# Side-chain edits in a minibinder against an Lcl C-terminal domain-containing protein

The target is an Lcl C-terminal domain-containing protein from Moraxellaceae.

Target sequence: MKKLLLLSIAGLMSFSSFADEQVCHPTVQATTPDSRFEILGDGSEVKDTKTNLIWQRCSIGQTWDKTAKTCQGSPKTFASWKEALTETHKLGNGYRLPNVKELQSIVEYKCRPFINKKIFVGYDGDVTDWYFSSTPDVRDNNVFSVNFDKSTTRSVGKLDITNTARAVRSAK

Starting binder sequence: MSEAEKVKKLIEEVKKYGDEFDYDFDDEDFEEQLKKAKTINDLIKFAVEDYGFPGEILWDLLDKIE

Computed backbone of the complex, before any changes:
């Protein structure tokens, strides 16, 4: 049966282990090494010891699984920037949408995608690479967003539908 | 090759990339700040975070000079 042979070929290709692997440049020094972060509580939060910020490890839309130490579900892509501001604030406990400099502070320049995936285990580039910041672009009616696949910051529309968010709070 | 030599070569490749692909790097502030970079990481951070240069392109250019 020719269908069984096609399934065998597809099966070989699906055993590729490259789907989640980051490619790291040997010359670039890690900017967000694992040692920079302190895992807090049930593992859902990390303290960044360089900035004294506390980050959610999951993106908004995901749920922390404290047994598996992973984020369940997919990052939410918002209908608007206003929704992202509202949803991050709803977490309570001082959580908010990060400003653009705070969001840039967790970019990892050594490895692609440009985020520490061991710390920010909720990152899912198959859903989106774009993260809203709380920083308006005062030159127009846009806001700044960070792309962790391209390691770039862009001005995007407030009604752009391709962005998710990661909530942050100050440790003090 | 020294870190200073790598920085200098990467700056040259960034300028060459801009000229070849019609990127606008005529900003006096951008060129002046690039010259201040002491390490590869300094140069990457400034070009990407402050000026919006695509980090994936800097990564590829760096691989080229290695």
């Amino acid at each position: 049966m020719k269908k069984l042979l096609l399934l065998s070929i597809a099966g070989l290709m699906s055993f590729s282990s490259f789907a989640d692997e980051q490619v790291c440049h040997p010359t670039v020094q890690a900017t967000t090494p694992d040692s920079r972060f302190e895992i807090l509580g049930d593992g859902s939060e990390v303290k960044d010891t360089k900035t004294n910020l506390i980050w959610q490890r999951c993106s908004i839309g995901q749920t922390w699984d404290k047994t598996a130490k992973t984020c369940q579900g997919s990052p939410k892509t918002f209908a608007s920037w206003k929704e992202a501001l509202t949803e991050t604030h709803k977490l309570g406990n001082g959580y908010r949408l990060p400003n653009v400099k705070e969001l840039q502070s967790i970019v990892e320049y050594k490895c692609r995608p440009f985020i520490n995936k061991k710390i920010f285990v909720g990152y899912d580039g198959d859903v989106t690479d774009w993260y809203f910041s709380s920083t308006p672009d005062v030159r127009d009616n846009n806001v700044f967003s960070v792309n962790f696949d391209k390691s770039t910051t862009r001005s995007v529309g407030k009604l752009d539908i391709t962005n998710t968010a990661r909530a942050v709070r100050s440790a003090k | 090759m020294s870190e200073a030599e790598k920085v200098k070569k990467l700056i040259e490749e960034v300028k060459k990339y801009g000229d070849e692909f019609d990127y606008d790097f005529d900003d006096e502030d951008f060129e002046e700040q690039l010259k201040k970079a002491k390490t590869i990481n300094d140069l990457i951070k400034f070009a990407v975070e402050d000026y919006g240069f695509p980090g994936e392109i800097l990564w590829d250019l760096l691989d080229k000079i290695e």

Every structure and binding outcome here comes from prediction, not measurement.

## Binder helix 4 near target H25 and R112

The first trial changes K to T at position 45 and D to R at position 63. Binder K45, in helix 3, has no steady target contact, and D63, in helix 4, only grazes target H25. In silico, the pair looks like a wash. Neither new residue engages the target any further, and the starting sequence remains the working design.

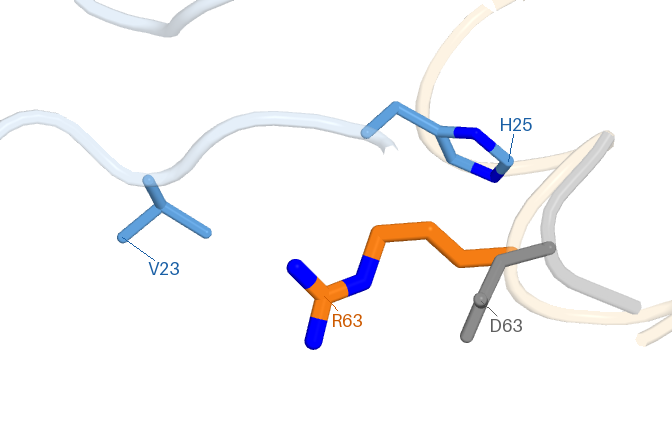
D to R at position 63 near target V23 and H25, with the old side chain gray, the new one orange and target residues blue. These views use one predicted model apiece and draw its polar contacts as dashes; the description keeps to bonds found in a majority of the models.

Trial 2 changes L to Y at position 62, where the leucine rests against target H25. The modelled interface is plausibly as stable as before. The tyrosine keeps that contact, reaches target V28 and hydrogen-bonds to T27, but the additions bring no evident benefit and the leucine stays.

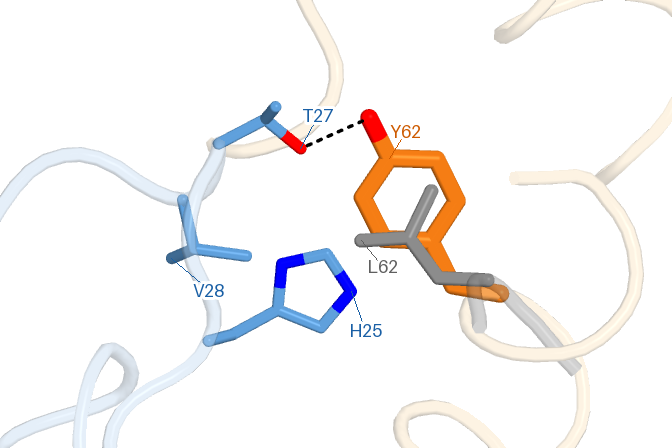
L to Y at position 62, with target H25, T27 and V28.

Trial 3 changes D to E at position 60, whose aspartate forms a salt bridge with target R112. The computed verdict is neutral, and the edit is dropped. The longer glutamate finds no steady partner, which suggests that this bridge is dispensable.

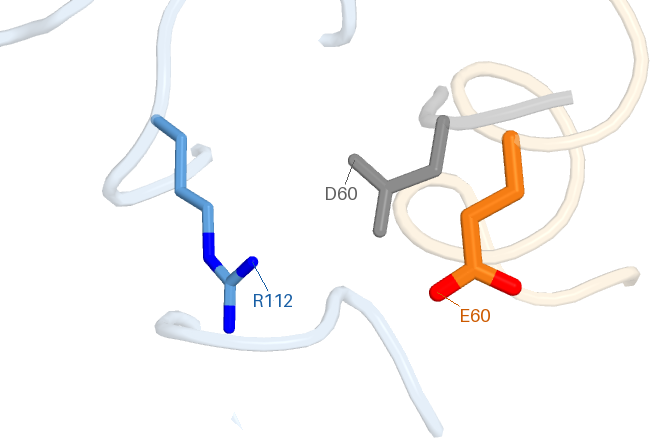
D to E at position 60, with target R112.

## The binder loop and its flanking helices

Trial 4 changes P to S at position 54, in the loop before helix 4, where the proline brushes target K150 and R154. With this edit, the binder is predicted to bind far better, and the variant becomes the working design. The serine lies against K150, while binder N41 and K45 gain contact with target T31 and Y109, respectively. Removing the rigid proline may let both helices settle more favorably.

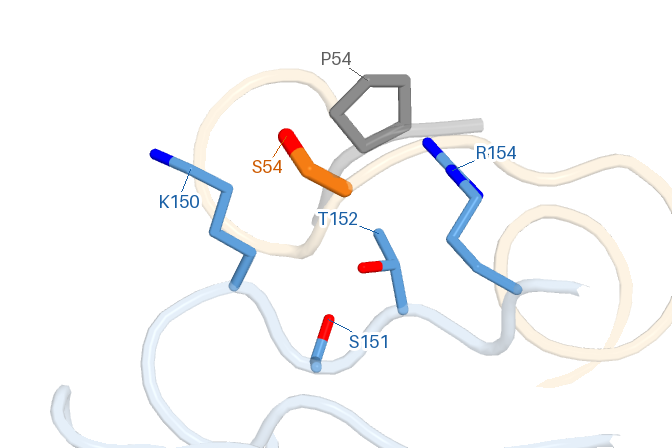
P to S at position 54, with target K150, S151, T152 and R154.

Trial 5 changes I to Y at position 44 and V to P at position 48, both in helix 3. The isoleucine contacts target V28 and Y109, and the valine contacts Y109 and S151. In short, the prediction is worse binding, and both edits are discarded. Binder Y44 keeps the same partners, but P48 has none. A proline may disturb the helix, although the effects of the two edits cannot be separated.

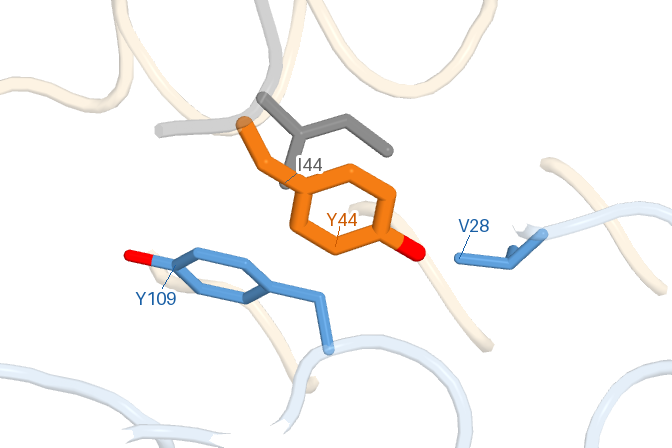
I to Y at position 44, with target V28 and Y109.

Trial 6 changes G to P at position 55, at the start of helix 4, where the glycine backbone hydrogen-bonds to target K150 and S151. Between this variant and the working design, a large predicted advantage goes to the working design. The proline touches target F114 and S151, but the hydrogen bonds disappear and binder W59 and L62 lose contacts. Proline lacks a backbone NH to donate, which probably contributes.

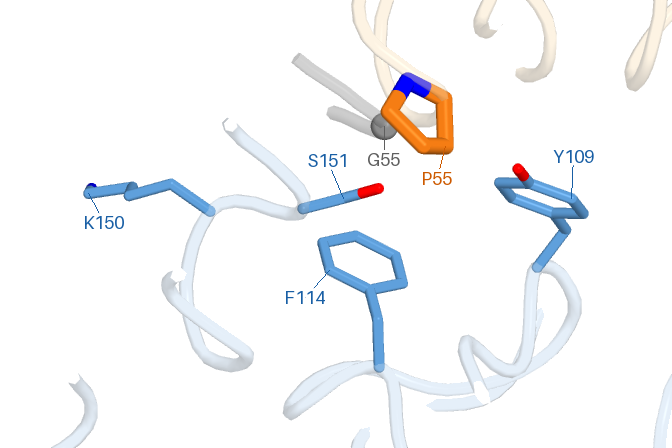
G to P at position 55, with target Y109, F114, K150 and S151.

## Around target H25

Trial 7 changes D to T at position 63, whose aspartate now hydrogen-bonds to target H25. The edit looks like a downgrade in silico and is dropped. Threonine also makes the bond, so the contacts do not explain the loss. Its β-branched side chain may suit the helix poorly.

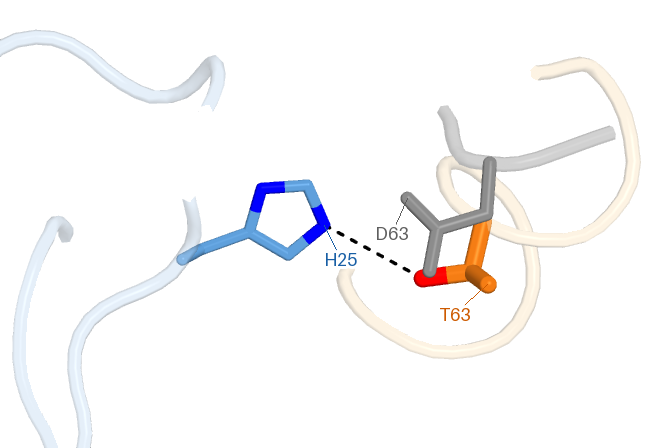
D to T at position 63, with target H25.

Trial 8 returns to L to Y at position 62, where the leucine still lies against target H25. The resulting interface is predicted to be far less stable, so the leucine stays. The tyrosine touches target H25, T27 and V28 without its earlier hydrogen bond. Since the same edit is neutral in trial 2, the arrangement adopted with binder S54 may accommodate the ring less well.

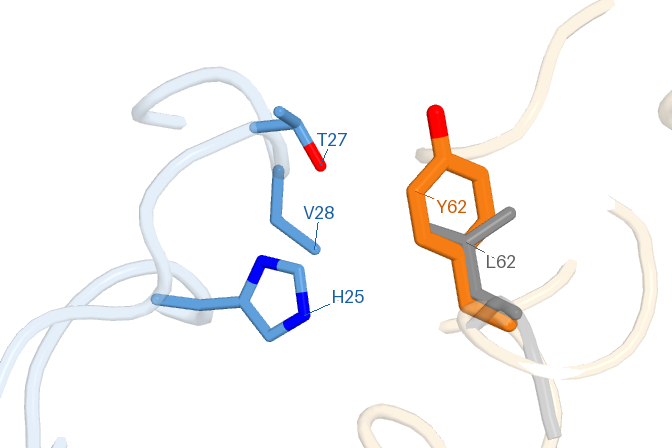
L to Y at position 62, with target H25, T27 and V28 and the old binder laid onto the new pose.

## Binder helix 3 and target Y109

Trial 9 changes K to E at position 45 and F to Q at position 53. The lysine lies against target Y109, and the phenylalanine, in the loop, grazes T152. The computed verdict is a loss, and neither edit is kept. Binder E45 still meets Y109 and Q53 only brushes the target, while V48 and G55 lose interactions with target S151. Either edit could be responsible.

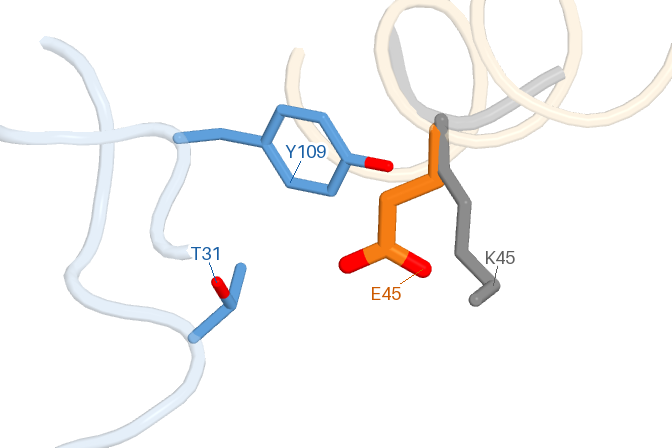
K to E at position 45, with target T31 and Y109.

Trial 10 changes V to N at position 48, where the valine contacts target Y109 and S151. Given this edit, the binder is expected to bind better, and it becomes the working design. The asparagine stays against Y109 and hydrogen-bonds to it, and also to the side chain and backbone of S151. An amide can both donate and accept hydrogen bonds, so it plausibly satisfies polar groups that valine merely covers.

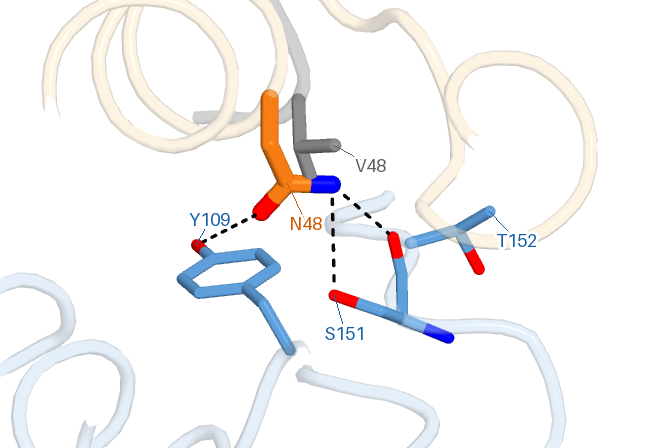
V to N at position 48, with target Y109, S151 and T152.

Trial 11 changes K to I at position 45 and E to Q at position 49, whose original side chains contact target Y109 and Q104, respectively. The prediction, in brief, is better binding, and both edits are carried forward. Binder I45 offers a hydrophobic surface to the Y109 ring, while Q49 keeps its Q104 contact and hydrogen-bonds to Y109. Either or both may account for the gain.

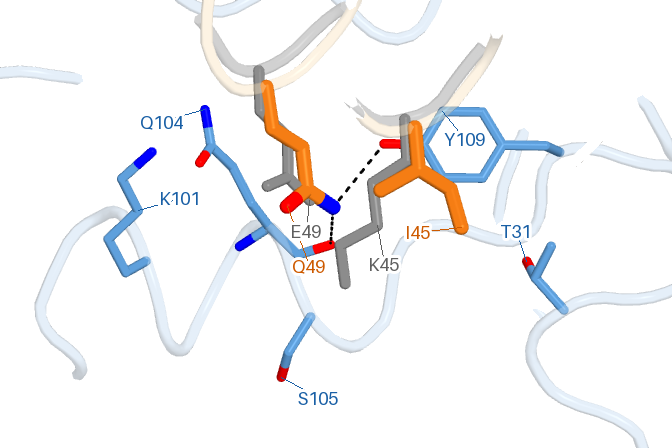
K to I at position 45 and E to Q at position 49, with target T31, K101, Q104, S105 and Y109.

Trial 12 changes Y to F at position 51, a helix 3 residue without steady target contact. Against the working design, the predicted result is a tie. The phenylalanine also stays clear of the target, so the hydroxyl seems unimportant for binding. The tyrosine is retained.

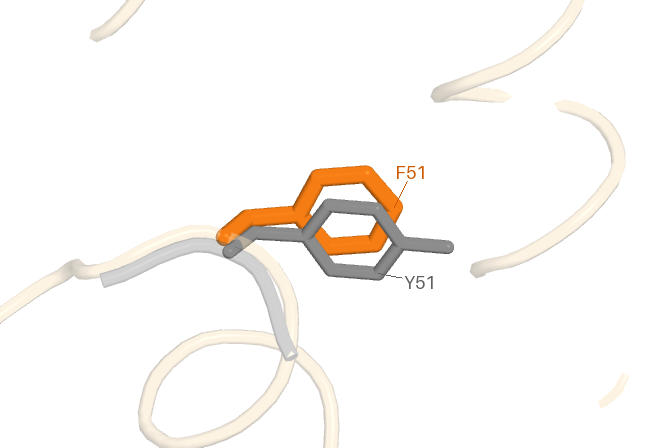
Y to F at position 51, with no target residue close enough to be drawn.

## Along binder helix 4

Trial 13 changes G to A at position 55 and E to L at position 66. The glycine pairs with the backbones of target K150 and S151, and the C-terminal glutamate has no steady partner. In silico the pair looks like an upgrade, and both edits enter the working design. Binder A55 contacts target Y109 and F114 and, unlike proline, preserves the K150 backbone bond. Binder L66 and L62 both reach target T27. Added nonpolar packing is a plausible cause, though neither edit is tested alone.

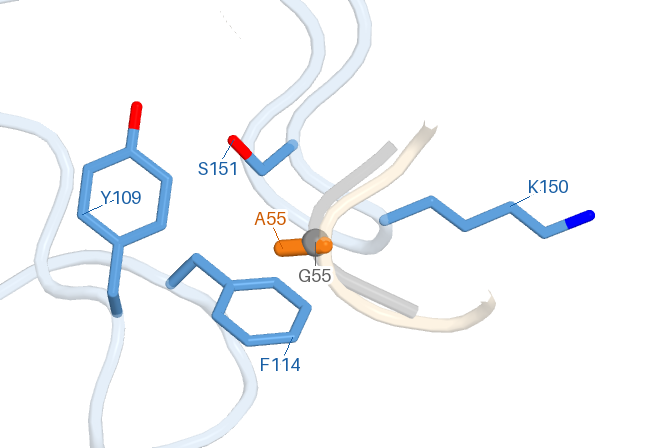
G to A at position 55, with target Y109, F114, K150 and S151.

Trial 14 changes W to F at position 59. The tryptophan sits among target C24, H25, K110, C111, R112 and F114, and hydrogen-bonds to the Y109 backbone. The modelled interface afterwards is plausibly less stable, so the tryptophan stays. Phenylalanine touches Y109 but loses C24, C111, R112 and the hydrogen bond. Its smaller ring, lacking the indole NH, probably fits the site less completely.

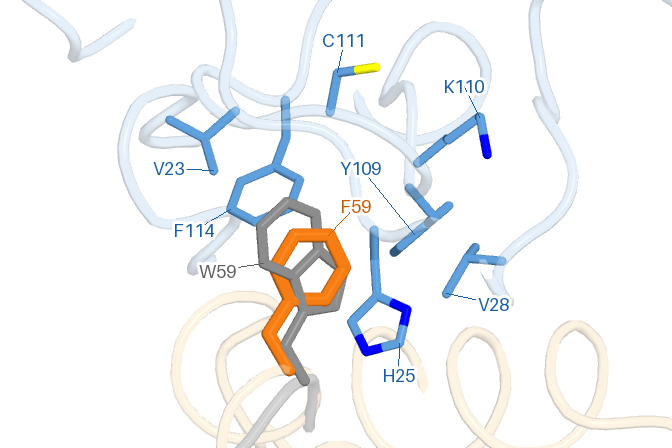
W to F at position 59, with target V23, H25, V28, Y109, K110, C111 and F114.

Trial 15 changes D to V at position 63, the hydrogen-bonding partner of target H25. The computed verdict is a large loss, and the edit is discarded. Valine hardly reaches H25, and binder L62 loses target T27. Valine shares threonine's branching but cannot hydrogen-bond, which may explain the steeper decline.

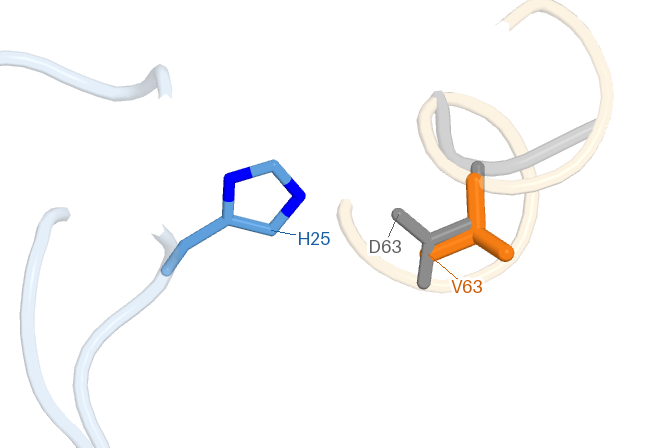
D to V at position 63, with target H25.

Trial 16 changes L to M at position 62, where the leucine now contacts target H25 and T27. With methionine, the binder is expected to bind worse, so the leucine remains. The partners are unchanged and offer no explanation, though the more flexible side chain may cost more to hold in place.

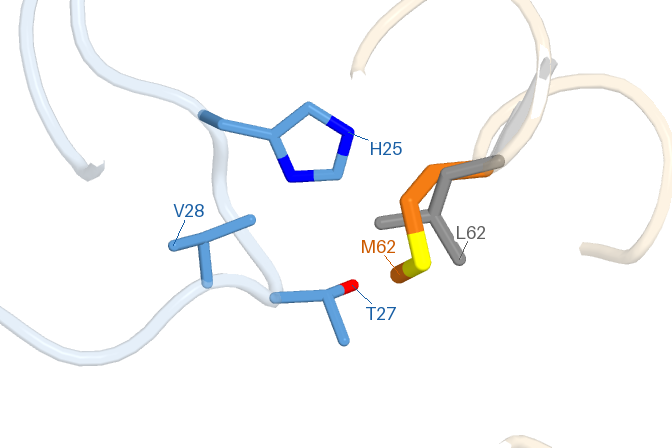
L to M at position 62, with target H25, T27 and V28.

## Binder helices 1 to 3

Trial 17 changes I to P at position 45, where the isoleucine rests on target Y109. Put briefly, the prediction is far worse binding, and the edit is dropped. The proline makes no steady contact, binder N48 loses its bonds to target S151, and Q49 leaves target Q104. Distortion of helix 3 is the likely cause.

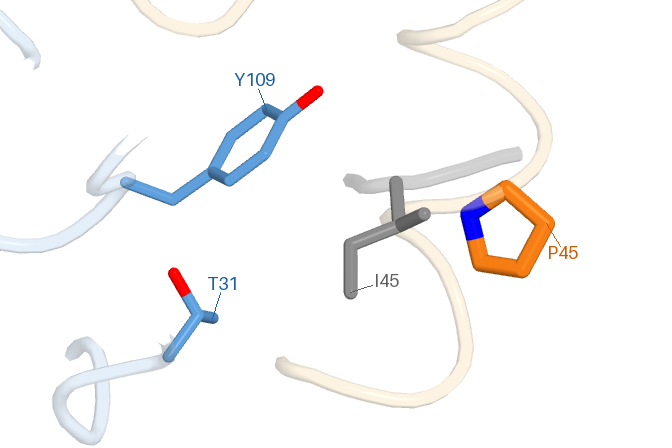
I to P at position 45, with target T31 and Y109.

Trial 18 changes L to M at position 10, in helix 1, and E to R at position 32, in helix 2. Neither original residue steadily contacts the target. The predicted comparison with the working design is a tie. The replacements are likewise uninvolved, and neither is kept.

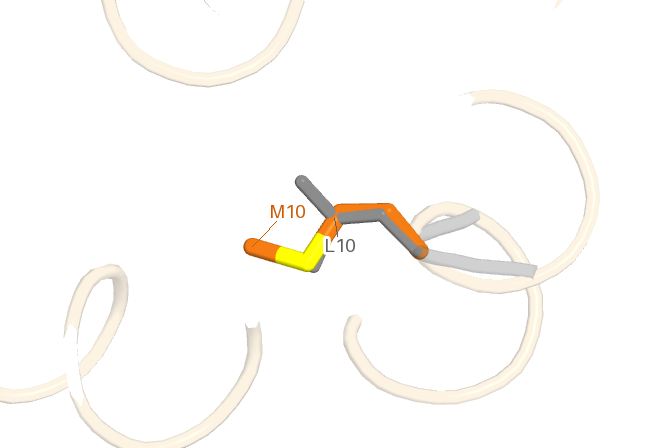
L to M at position 10, with no target residue close enough to be drawn.

## The interface as a whole

The best design is that of trial 13, carrying I45, N48, Q49, S54, A55 and L66. It is predicted to bind far better than the start, with a confidently modelled interface.

Final binder sequence: MSEAEKVKKLIEEVKKYGDEFDYDFDDEDFEEQLKKAKTINDLIIFANQDYGFSAEILWDLLDKIL

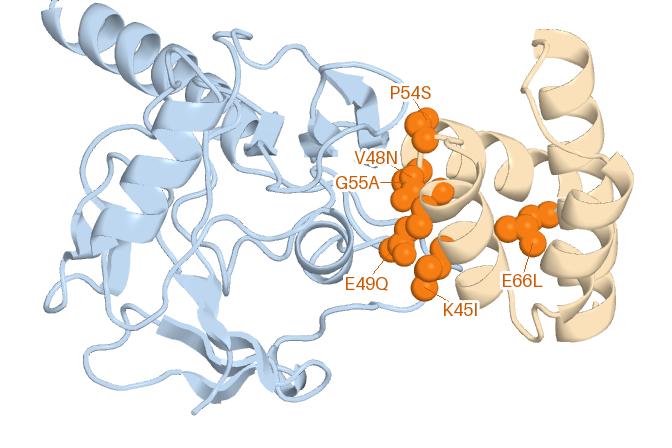
The final complex, with the target pale blue, the binder pale orange and side chains that differ from the start as orange spheres.

The predictions favor a binder whose helix 3 surrounds target Y109, with hydrophobic side chains at positions 44 and 45 and hydrogen-bonding amides at 48 and 49. The asparagine at 48, which also reaches target S151, improves the prediction on its own, as does serine in place of proline at 54. Binder N41 and D50 add polar links to target Q29 and K101.

Along helix 4, they favor a small residue at 55 that can bond to the target K150 backbone, and tryptophan at 59. Binder E56 pairs with target R112 throughout, though it is never varied. Near target H25 and T27, the preferred residues are leucine at 62, aspartate at 63 and possibly leucine at 66.

The edits to avoid are proline at 45, 54, 55 and probably 48, a smaller ring at 59, tyrosine or methionine at 62, and β-branched residues at 63. Edits away from the interface make little predicted difference, and touching more target residues does not by itself make a design better.